A binder for this PepSY domain-containing protein faces a chemically mixed surface. Strands, flanked by helices and loops, display aliphatic side chains beside charged and amide-bearing ones, so covering the nonpolar patches also takes water away from polar groups that then need new partners.

Target sequence: MRLVWLVIAMWGMMGAASAQSATAALQNCLPPREMQEAVASKGVVAPAMAVMTARRQVPNADVVRANLCRSSDTLVYVIMALQKDGRIVQVMIDGSTGRVKSVH

Starting antibody Fv: VH: QVQLVQSGAEVKKPGSSVKVSCKASGYTFTDFVINWVRQAPGQGLEYLGIISPNSGNTNYNEKFKGRVTITADKSTSTAYMELSSLRSEDTAVYYCAREQMIDVNEDSALDVWGQGTMVTVSS VL: DVVMTQSPLSLPVTLGQPASISCRSSQSLLKSNGFTFLYWFQQRPGQSPRRLIYQISYRASGVPDRFSGSGSGTDFTLKISRVEAEDVGVYYCMQLDISNITFGQGTKLEIK

A model of the two together, with the target as the first chain:
């Protein structure tokens, strides 16, 4: 009984967390020149790798926007994908590790 | 070189539909999304929706959902916006504008605009 | 929805003098739960809009350095250090959210 309830709560929490993380990452995004400098200094993974990672998360969606943005002391790729049903899904990827932080 | 060329002006009756075309040239059509924006005479700009020509996926401003349909034809590099159930308030210049889907070298949001299409809705 | 409010709506300026246009958002564009991009566009008489400023303060390609943008939170400003005859037109601020774009009402700049 408690285990079944926890599983349902975990599914619901994933959806809510994804939505909030997506909106929080759009501030203080780097212009292209500063992003190129971050890539050249190897402070972040290549943008192409981040896009490929995002496409794995949201198959059958089109990436329509990709930015490298500041979140506290870190750089995060914020990648927006347009789904078939018209929803926009945001994938946040840690700039230094290339790992998915969130999906909304 | 890079251009968005729209169809000519139209005069429509209330209750009818209009379909505006936006032909792209000078770039790879499927690398950019197309936004649609309108401007009533003497008024400001109002967003209608977006399409990815690669998939045909769309997102619409809620104000126009149910009346606006945006499509794209990859073979002709042309996007279309259709507005139905026209009223006098829909009299406006309709613009298409592009946005690069992935360009880590520059922010291209609404960087190139079509010349606009005047749609007049009158009895 | 975020409402973008510009002031003034009409701005007569003497040629060669500075001009300043304010844009205020109904909600902070610097939210802990959301990021929003701010842009400025110019529409010369009889022409399509042209992008001037992206991401608050960065000039688009081909935009003269007499144009500058600034601001944060809810208050944003476009400045022209020396107005030229070619600057006549309507100026719009725009916010870009995940699935929403809204424009200010526009500011008509005229040479007096």
């Amino acid at each position: 009984m408690r285990l079944v309830w926890l599983v349902i709560a975990m599914w619901g929490m994933m959806g809510a967390a994804s939505a909030q993380s997506a909106t929080a990452a759009l501030q203080n995004c780097l212009p292209p020149r500063e992003m190129q400098e971050a890539v050249a200094s190897k402070g972040v993974v290549a943008p192409a790798m981040a896009v490929m990672t995002a496409r794995r998360q949201v198959p059958n969606a089109d990436v329509v926007r990709a930015n490298l943005c500041r979140s506290s002391d870190t750089l995060v790729y914020v990648i927006m994908a347009l789904q078939k049903d018209g929803r926009i899904v945001q994938v946040m990827i840690d700039g230094s590790t290339g790992r998915v932080k969130s999906v909304h | 070189q890079v251009q968005l060329v729209q169809s000519g002006a139209e005069v429509k009756k209330p209750g009818s539909s209009v379909k505006v075309s936006c032909k792209a040239s000078g770039y790879t059509f499927t690398d950019f999304v197309i936004n649609w924006v309108r401007q009533a005479p003497g008024q400001g700009l109002e967003y209608l929706g977006i399409i990815s020509p690669n998939s045909g996926n769309t997102n619409y401003n809620e104000k126009f959902k149910g009346r606006v349909t945006i499509t794209a034809d990859k073979s002709t590099s042309t996007a279309y916006m259709e507005l139905s159930s026209l009223r006098s308030e829909d009299t406006a210049v309709y613009y298409c504008a592009r946005e690069q889907m992935i360009d880590v070298n520059e922010d291209s949001a609404l960087d190139v605009w079509g010349q606009g299409t005047m749609v007049t809705v009158s009895s | 929805d975020v409402v973008m409010t510009q002031s003034p709506l009409s701005l007569p300026v003497t040629l060669g003098q500075p001009a300043s246009i304010s844009c205020r958002s109904s909600q902070s564009l610097l939210k802990s739960n959301g990021f929003t991009f701010l842009y400025w566009f110019q529409q010369r008489p009889g022409q399509s809009p042209r992008r001037l400023i992206y991401q608050i303060s960065y000039r688009a390609s081909g935009v003269p350095d007499r144009f500058s943008g600034s601001g944060s939170g809810t208050d944003f400003t476009l400045k022209i250090s020396r107005v030229e005859a070619e600057d006549v037109g309507v100026y719009y601020c725009m916010q870009l959210d995940i699935s929403n774009i809204t424009f200010g009402q526009g500011t008509k700049l005229e040479i007096k």

All structures and outcomes here are computed predictions rather than measurements, and real binding may differ. Binder residues carry the prefix VH or VL and are numbered sequentially along each chain; residues without a prefix belong to the target.

Round 1 applies VH S55→I + VL F35→E to the starting design, and predicted binding is much weaker. VH S55 in CDR-H2 hydrogen bonds to D62, and VL F35 in CDR-L1 rests against L26 and Q27. Isoleucine lacks the hydroxyl and glutamate replaces a ring with a charge, so either could be costly, but the variant cannot be placed reliably on the target.

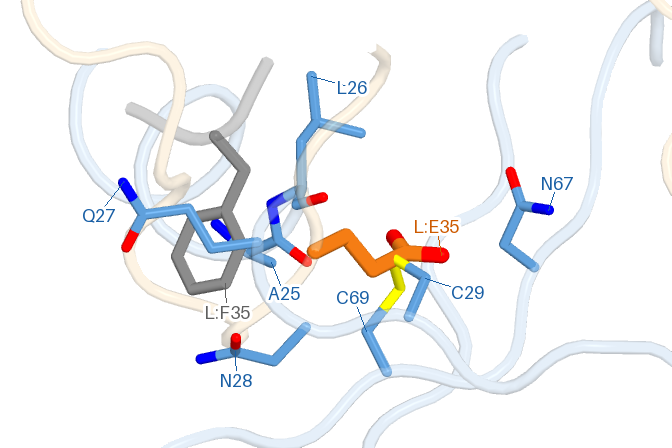
VL F35→E near L26 and Q27, overlaid on the earlier pose, with the old side chain gray, the new one orange and target residues blue. These views use one predicted model apiece and draw its polar contacts as dashes; the discussion ignores those that don't recur across predictions.

In round 2, VH E99→D + VH M101→P increases predicted affinity. Both mutations lie in CDR-H3. The shorter acid keeps the salt bridge to R65, while proline gives up methionine's packing against V64 and its backbone hydrogen bond with R65. The binder shifts, bringing VH Q100 against R65 and moving VL F35 from L26 to R70 and S71. Proline may stiffen the loop in a useful shape, although the two effects cannot be separated. This variant becomes the running best.

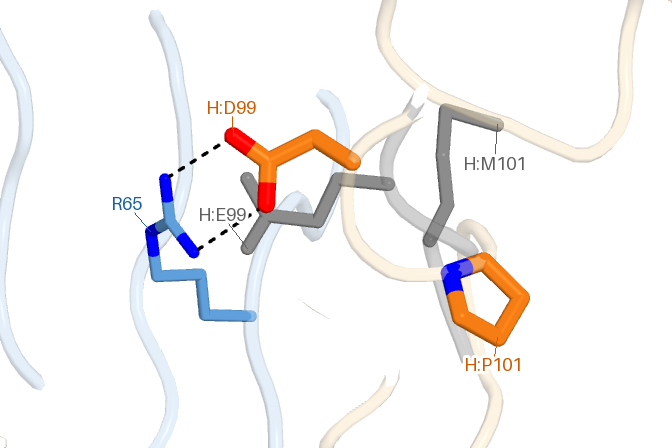
VH E99→D + VH M101→P beside R65, with the old binder overlaid on the new pose.

Round 3, VH I50→N + VH S55→G + VH T58→L, is predicted to impair binding severely. In CDR-H2, VH I50 and VH T58 only graze the surface around L82, whereas VH S55 hydrogen bonds to D62. Glycine removes that hydroxyl and may loosen the loop, but no dependable model of the complex emerges to locate the damage.

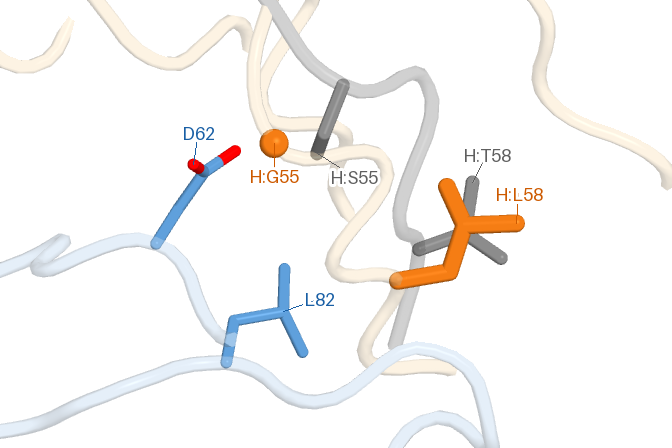
VH S55→G + VH T58→L near D62 and L82, overlaid on the earlier pose.

With VL F35→L + VL Q55→D in round 4, predicted affinity decreases. VL F35 spans C69, R70, S71, V78 and M92, while leucine reaches only C29 and V78. In CDR-L2, aspartate loses the hydrogen bonds that VL Q55 makes to N28 and the C29 backbone. The binder also shifts and the salt bridge from VH D99 to R65 breaks, so the cost may extend beyond the mutated sites.

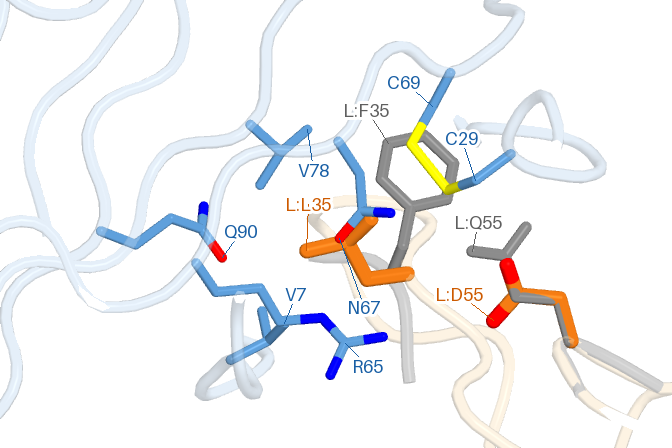
VL F35→L + VL Q55→D near C29, C69 and V78, with the old binder overlaid on the new pose.

Round 5 introduces VH E106→D + VL F35→P + VL Y54→G and leaves predicted binding essentially unchanged. The shorter acid in CDR-H3 draws back from P32, and the framework glycine loses tyrosine's faint contact with P31 and P32. In a shifted pose, proline lies against C29, C69 and V78, suggesting that this patch can accept a nonpolar ring that is not aromatic. The mutations are not carried forward.

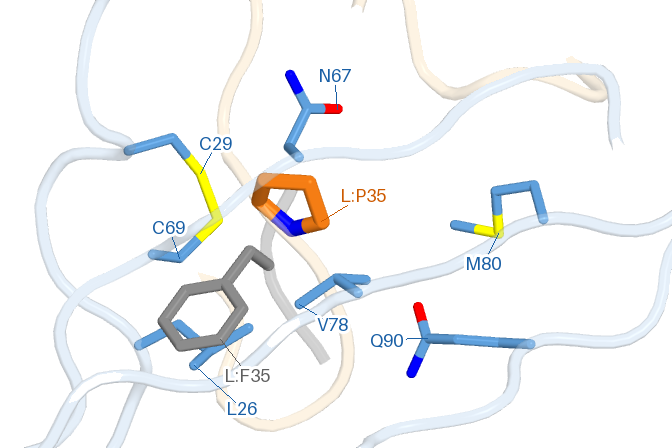
VL F35→P near C29, C69 and V78.

In round 6, VH N54→R makes predicted binding much stronger. Both asparagine and arginine merely brush D62 from this CDR-H2 position, so direct contacts do not explain the gain. Elsewhere, VH I102 settles against D62 and VH D103 against R55, although the latter also nears the like-charged D62. The added positive charge may offset this cluster of acids. VH R54 joins the running best.

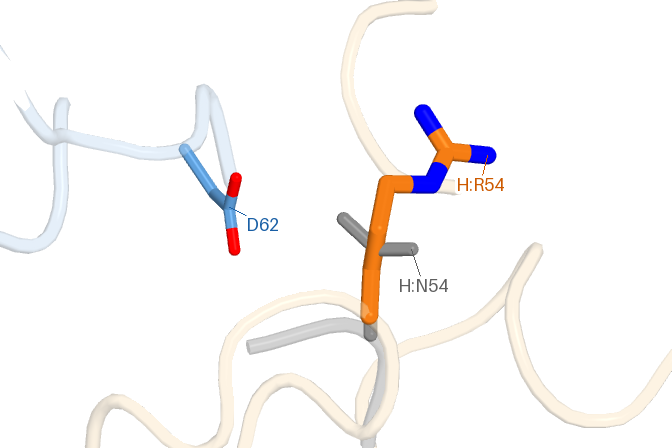
VH N54→R beside D62.

Round 7 tests VH Q100→W + VL L30→Y + VL I56→S, and predicted affinity decreases sharply. Tryptophan extends glutamine's contact with R65 to V64, A66 and N67, tyrosine stays on Q27, and serine loses a marginal contact with Q27. Meanwhile VH N105 leaves N67, VL F35 leaves M92 and VL F37 leaves C69. The added bulk may win its contacts at the expense of neighbouring ones.

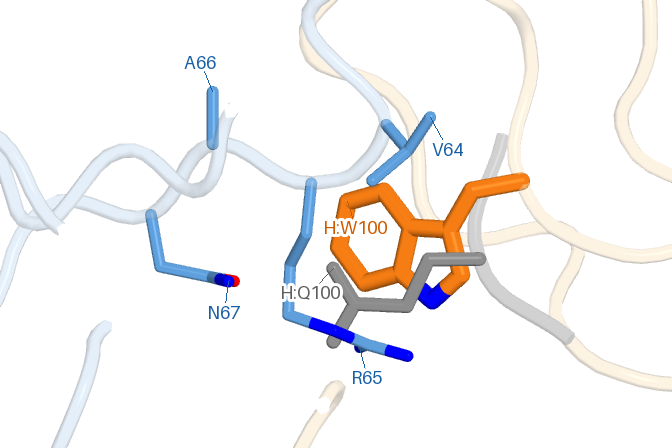
VH Q100→W alongside V64, R65, A66 and N67.

VH S55→K, in round 8, is predicted to be very harmful. Lysine lies against D62 and reaches the backbone of P59, but it neither replaces serine's hydrogen bond to D62 nor forms a salt bridge. VH D103 also loses its packing against R55. A short, well-placed donor appears to suit this position better than a long side chain of complementary charge.

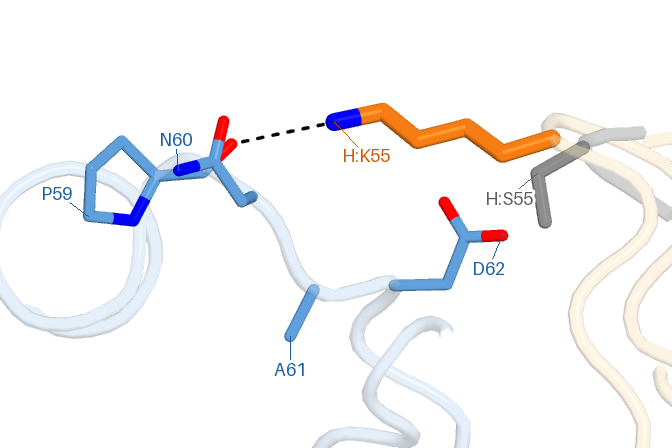
VH S55→K near P59, N60, A61 and D62.

Round 9 combines VH N105→E + VL F37→S + VL Y39→N, and predicted binding is greatly reduced. VH N105 in CDR-H3 nestles among P47, A66, N67 and Y77; glutamate leaves this largely nonpolar pocket as the binder shifts, perhaps because burying a charge there is costly. In CDR-L1, serine forfeits the packing of VL F37 against C29 and C69. Neither VL Y39 nor its replacement keeps a contact with the target.

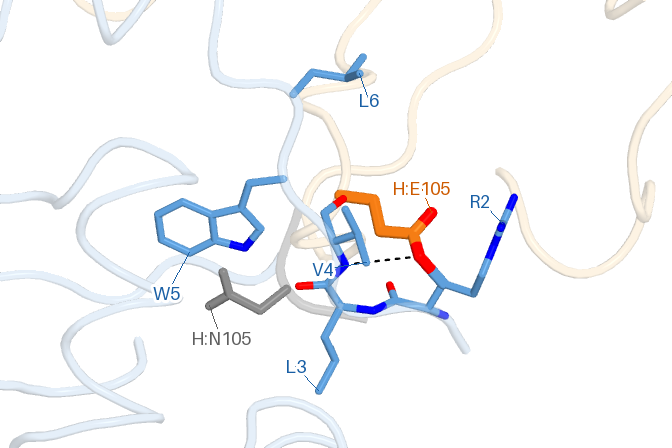
VH N105→E near target residues R2 to L6, with the old binder overlaid on the new pose.

In round 10, VH N59→I is predicted to impair binding severely. This CDR-H2 asparagine hydrogen bonds to the G86 backbone and leans on I88. Isoleucine might suit the nonpolar neighbour, but its side chain cannot make that bond. This is a plausible cause, though the variant's position on the target is too uncertain to confirm it.

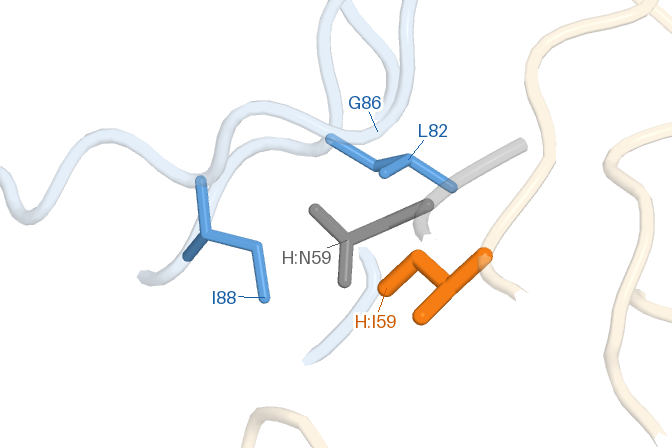
VH N59→I near L82, G86 and I88.

For VH N59→E + VH D103→Y in round 11, predicted binding is far weaker. VH D103 in CDR-H3 forms a salt bridge with R55 and hydrogen bonds to the V63 backbone, and tyrosine lacks the charge for that bridge. Glutamate, unlike VH N59, cannot donate a side-chain hydrogen bond to G86. No reliable pose results, and either loss could contribute.

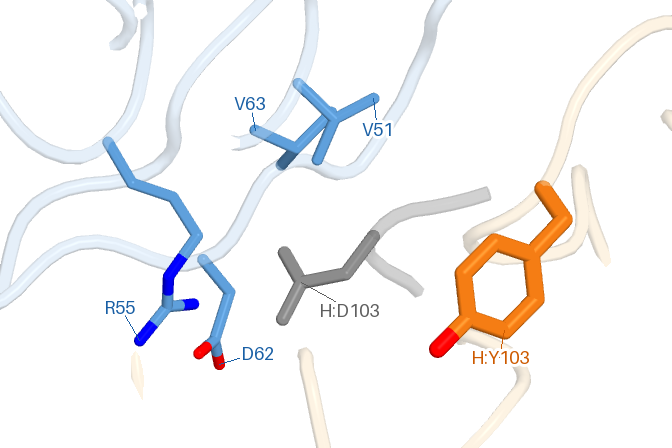
VH D103→Y near R55, D62 and V63, overlaid on the earlier pose.

Round 12, VH P101→Y + VL I98→W, brings a large decrease in predicted affinity. In CDR-L3, tryptophan trades isoleucine's contact with I88 for V78 and M80, and adds a hydrogen bond to Q90. Tyrosine finds no lasting partner where proline skims V63. The binder shifts, VH R54 approaches the like-charged R55, and VH S52 and VH I102 stop packing against D62. These disturbances may outweigh the new VL contacts.

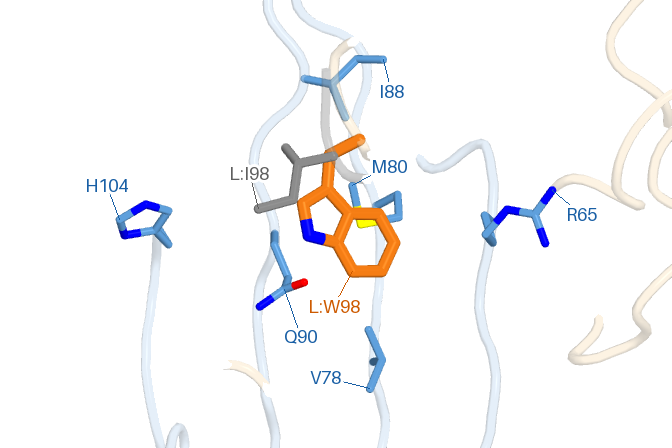
VL I98→W near V78, M80, I88 and Q90.

In round 13, VH D103→F alone is predicted to be very harmful. The salt bridge to R55 and the hydrogen bonds to V63 disappear, and the ring makes only glancing contact with A66. VH N105 also slips off P47 and A66. Aspartate thus seems to fasten this stretch of CDR-H3 to the target, consistent with the tyrosine variant in round 11.

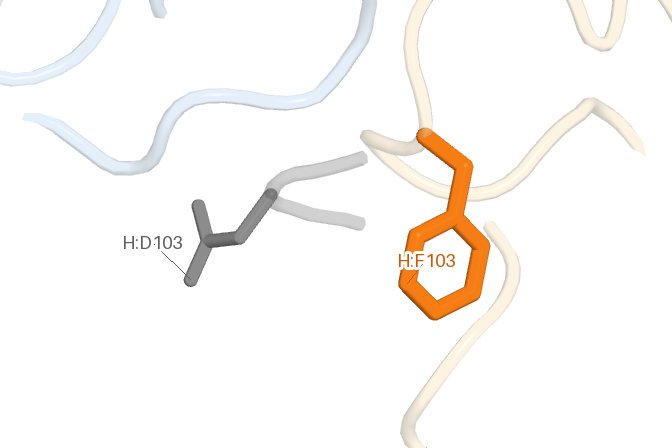
VH D103→F, with the old binder overlaid on the new pose and no target residue close enough to draw.

Round 14 makes the mutation VH N57→L, and predicted binding is reduced. Leucine keeps this CDR-H2 position against L82 and K84, but loses Q83 and the hydrogen bond to the L82 backbone. VH Q100 gains hydrogen bonds to R65 and N67, while packing around D62 rearranges. The position appears to favor a side chain that offers a polar interaction as well as packing.

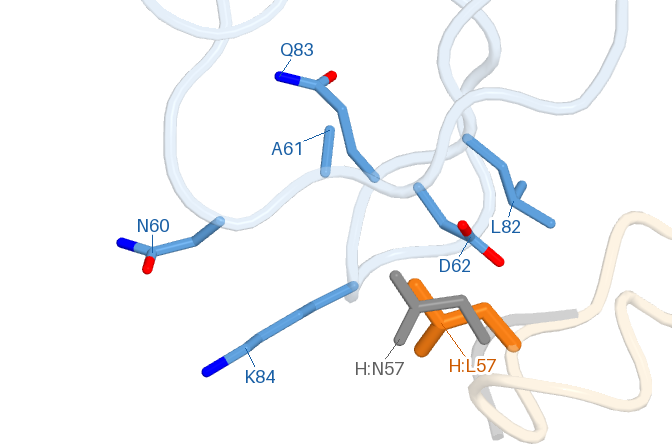
VH N57→L near D62, L82, Q83 and K84.

Round 15, VH N57→R + VH N105→V + VL Y58→N, is predicted to improve binding. Arginine retains the packing against L82, Q83 and K84, and exchanges the hydrogen bond to the L82 backbone for one to the N60 backbone and a salt bridge with D62. Valine holds the pocket formed by P47, A66, N67 and Y77 and also reaches M35. In CDR-L2, asparagine stays on P31 and adds a hydrogen bond to the C29 backbone. Each change plausibly suits its surroundings, but none is tested alone. All three enter the running best.

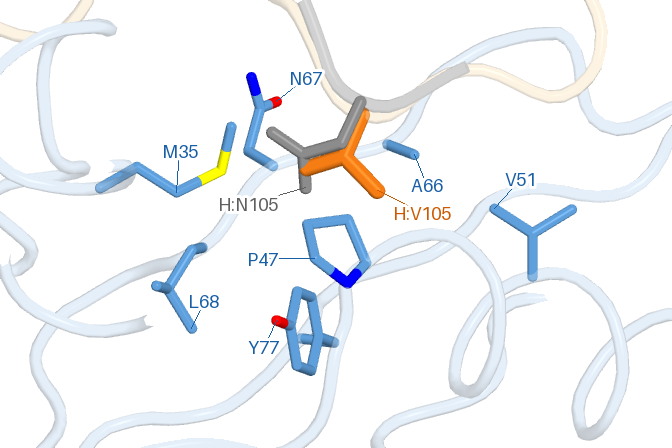
VH N105→V among M35, P47, A66, N67 and Y77.

VL I56→Y, in round 16, is predicted to be harmless, with no clear gain. Isoleucine in CDR-L2 rests on L26, whereas tyrosine only skims Q27, and a backbone hydrogen bond to Q90 passes from VL N33 to VL F35. The L26 contact seems to contribute little. The running best keeps isoleucine.

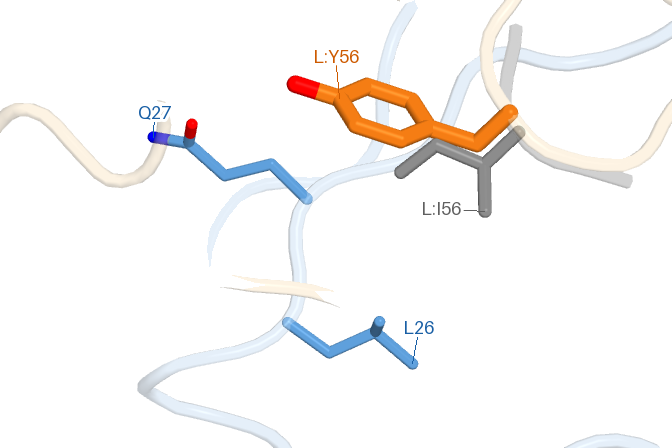
VL I56→Y beside L26 and Q27.

In round 17, VH D99→W + VH I102→Y + VL S57→T makes predicted binding much weaker. The original residues provide, respectively, a salt bridge to R65, packing against D62 and a hydrogen bond to N28. Losing the acid and crowding large rings into CDR-H3 seem likelier causes than the conservative threonine, but the complex is too uncertain to tell.

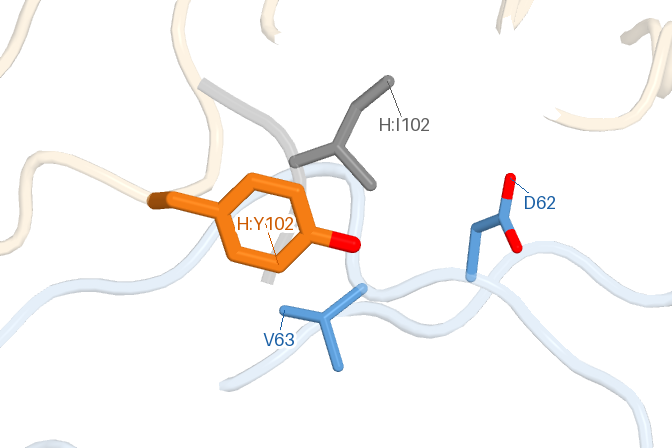
VH I102→Y near D62 and V63, overlaid on the earlier pose.

Round 18 introduces VH S52→R + VH D99→N + VL S99→Y, and predicted affinity decreases steeply. Arginine lies against D62 and L82 without serine's hydrogen bond to D62, the neutral asparagine loses the salt bridge to R65, and tyrosine scarcely reaches I88, on which VL S99 rests. The binder adopts a different pose, possibly because polar anchors are lost as bulk is added.

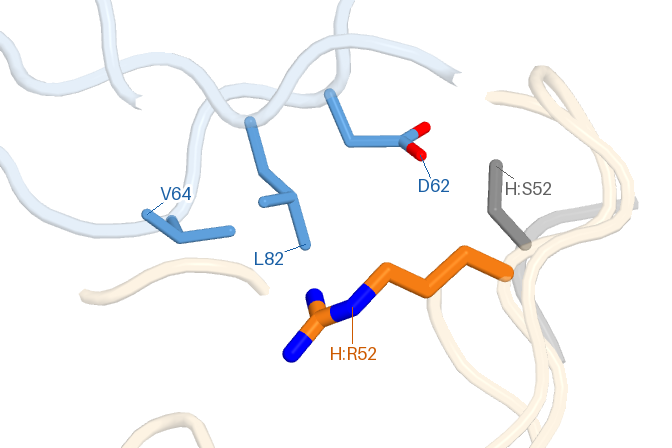
VH S52→R near D62, V64 and L82, with the old binder overlaid on the new pose.

The best design overall is that of round 15, with much stronger predicted binding than the start and a confidently modelled interface. It carries VH N54→R + VH N57→R + VH E99→D + VH M101→P + VH N105→V + VL Y58→N.

Final design: VH: QVQLVQSGAEVKKPGSSVKVSCKASGYTFTDFVINWVRQAPGQGLEYLGIISPRSGRTNYNEKFKGRVTITADKSTSTAYMELSSLRSEDTAVYYCARDQPIDVVEDSALDVWGQGTMVTVSS VL: DVVMTQSPLSLPVTLGQPASISCRSSQSLLKSNGFTFLYWFQQRPGQSPRRLIYQISNRASGVPDRFSGSGSGTDFTLKISRVEAEDVGVYYCMQLDISNITFGQGTKLEIK

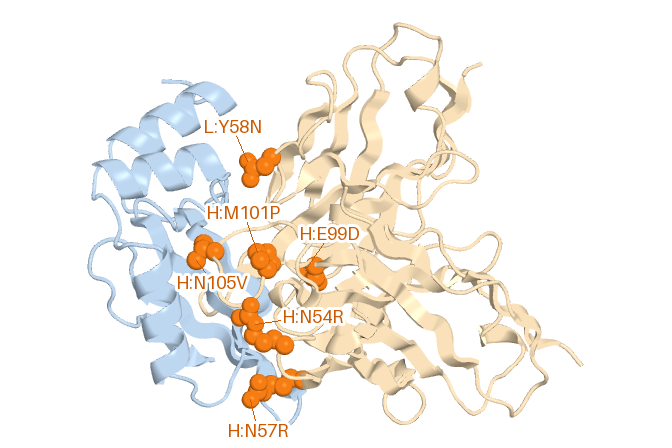
The whole final complex, with the target pale blue, the binder pale orange and side chains that differ from the start shown as orange spheres.

Taken together, the predictions favor a binder that pairs the target's charges and exposed backbone with well-placed polar groups. In CDR-H2, this means small hydroxyls at VH S52 and VH S55 for D62, a side chain that both packs and bonds at VH R57, and an amide at VH N59 for the G86 backbone. Arginine at VH 54 is strongly favored despite little direct contact. In CDR-H3, the acids VH D99 and VH D103 meet R65 and R55. Single mutations support the preferences at VH 54, 55, 57, 59 and 103; the others rest on combined mutations and modelled contacts.

Around these polar anchors, the predictions favor a compact, uncharged residue such as VH V105 in the pocket by M35, P47 and Y77, nonpolar side chains at VL 35 and VL 37 over C29, C69 and V78, and VL I98 against I88. They disfavor replacing the CDR-H2 hydrogen-bond donors with hydrophobic residues, lengthening the serines that face D62, removing the acid at VH 99 or VH 103, and placing large aromatic rings in CDR-H3, even where a ring touches more of the target.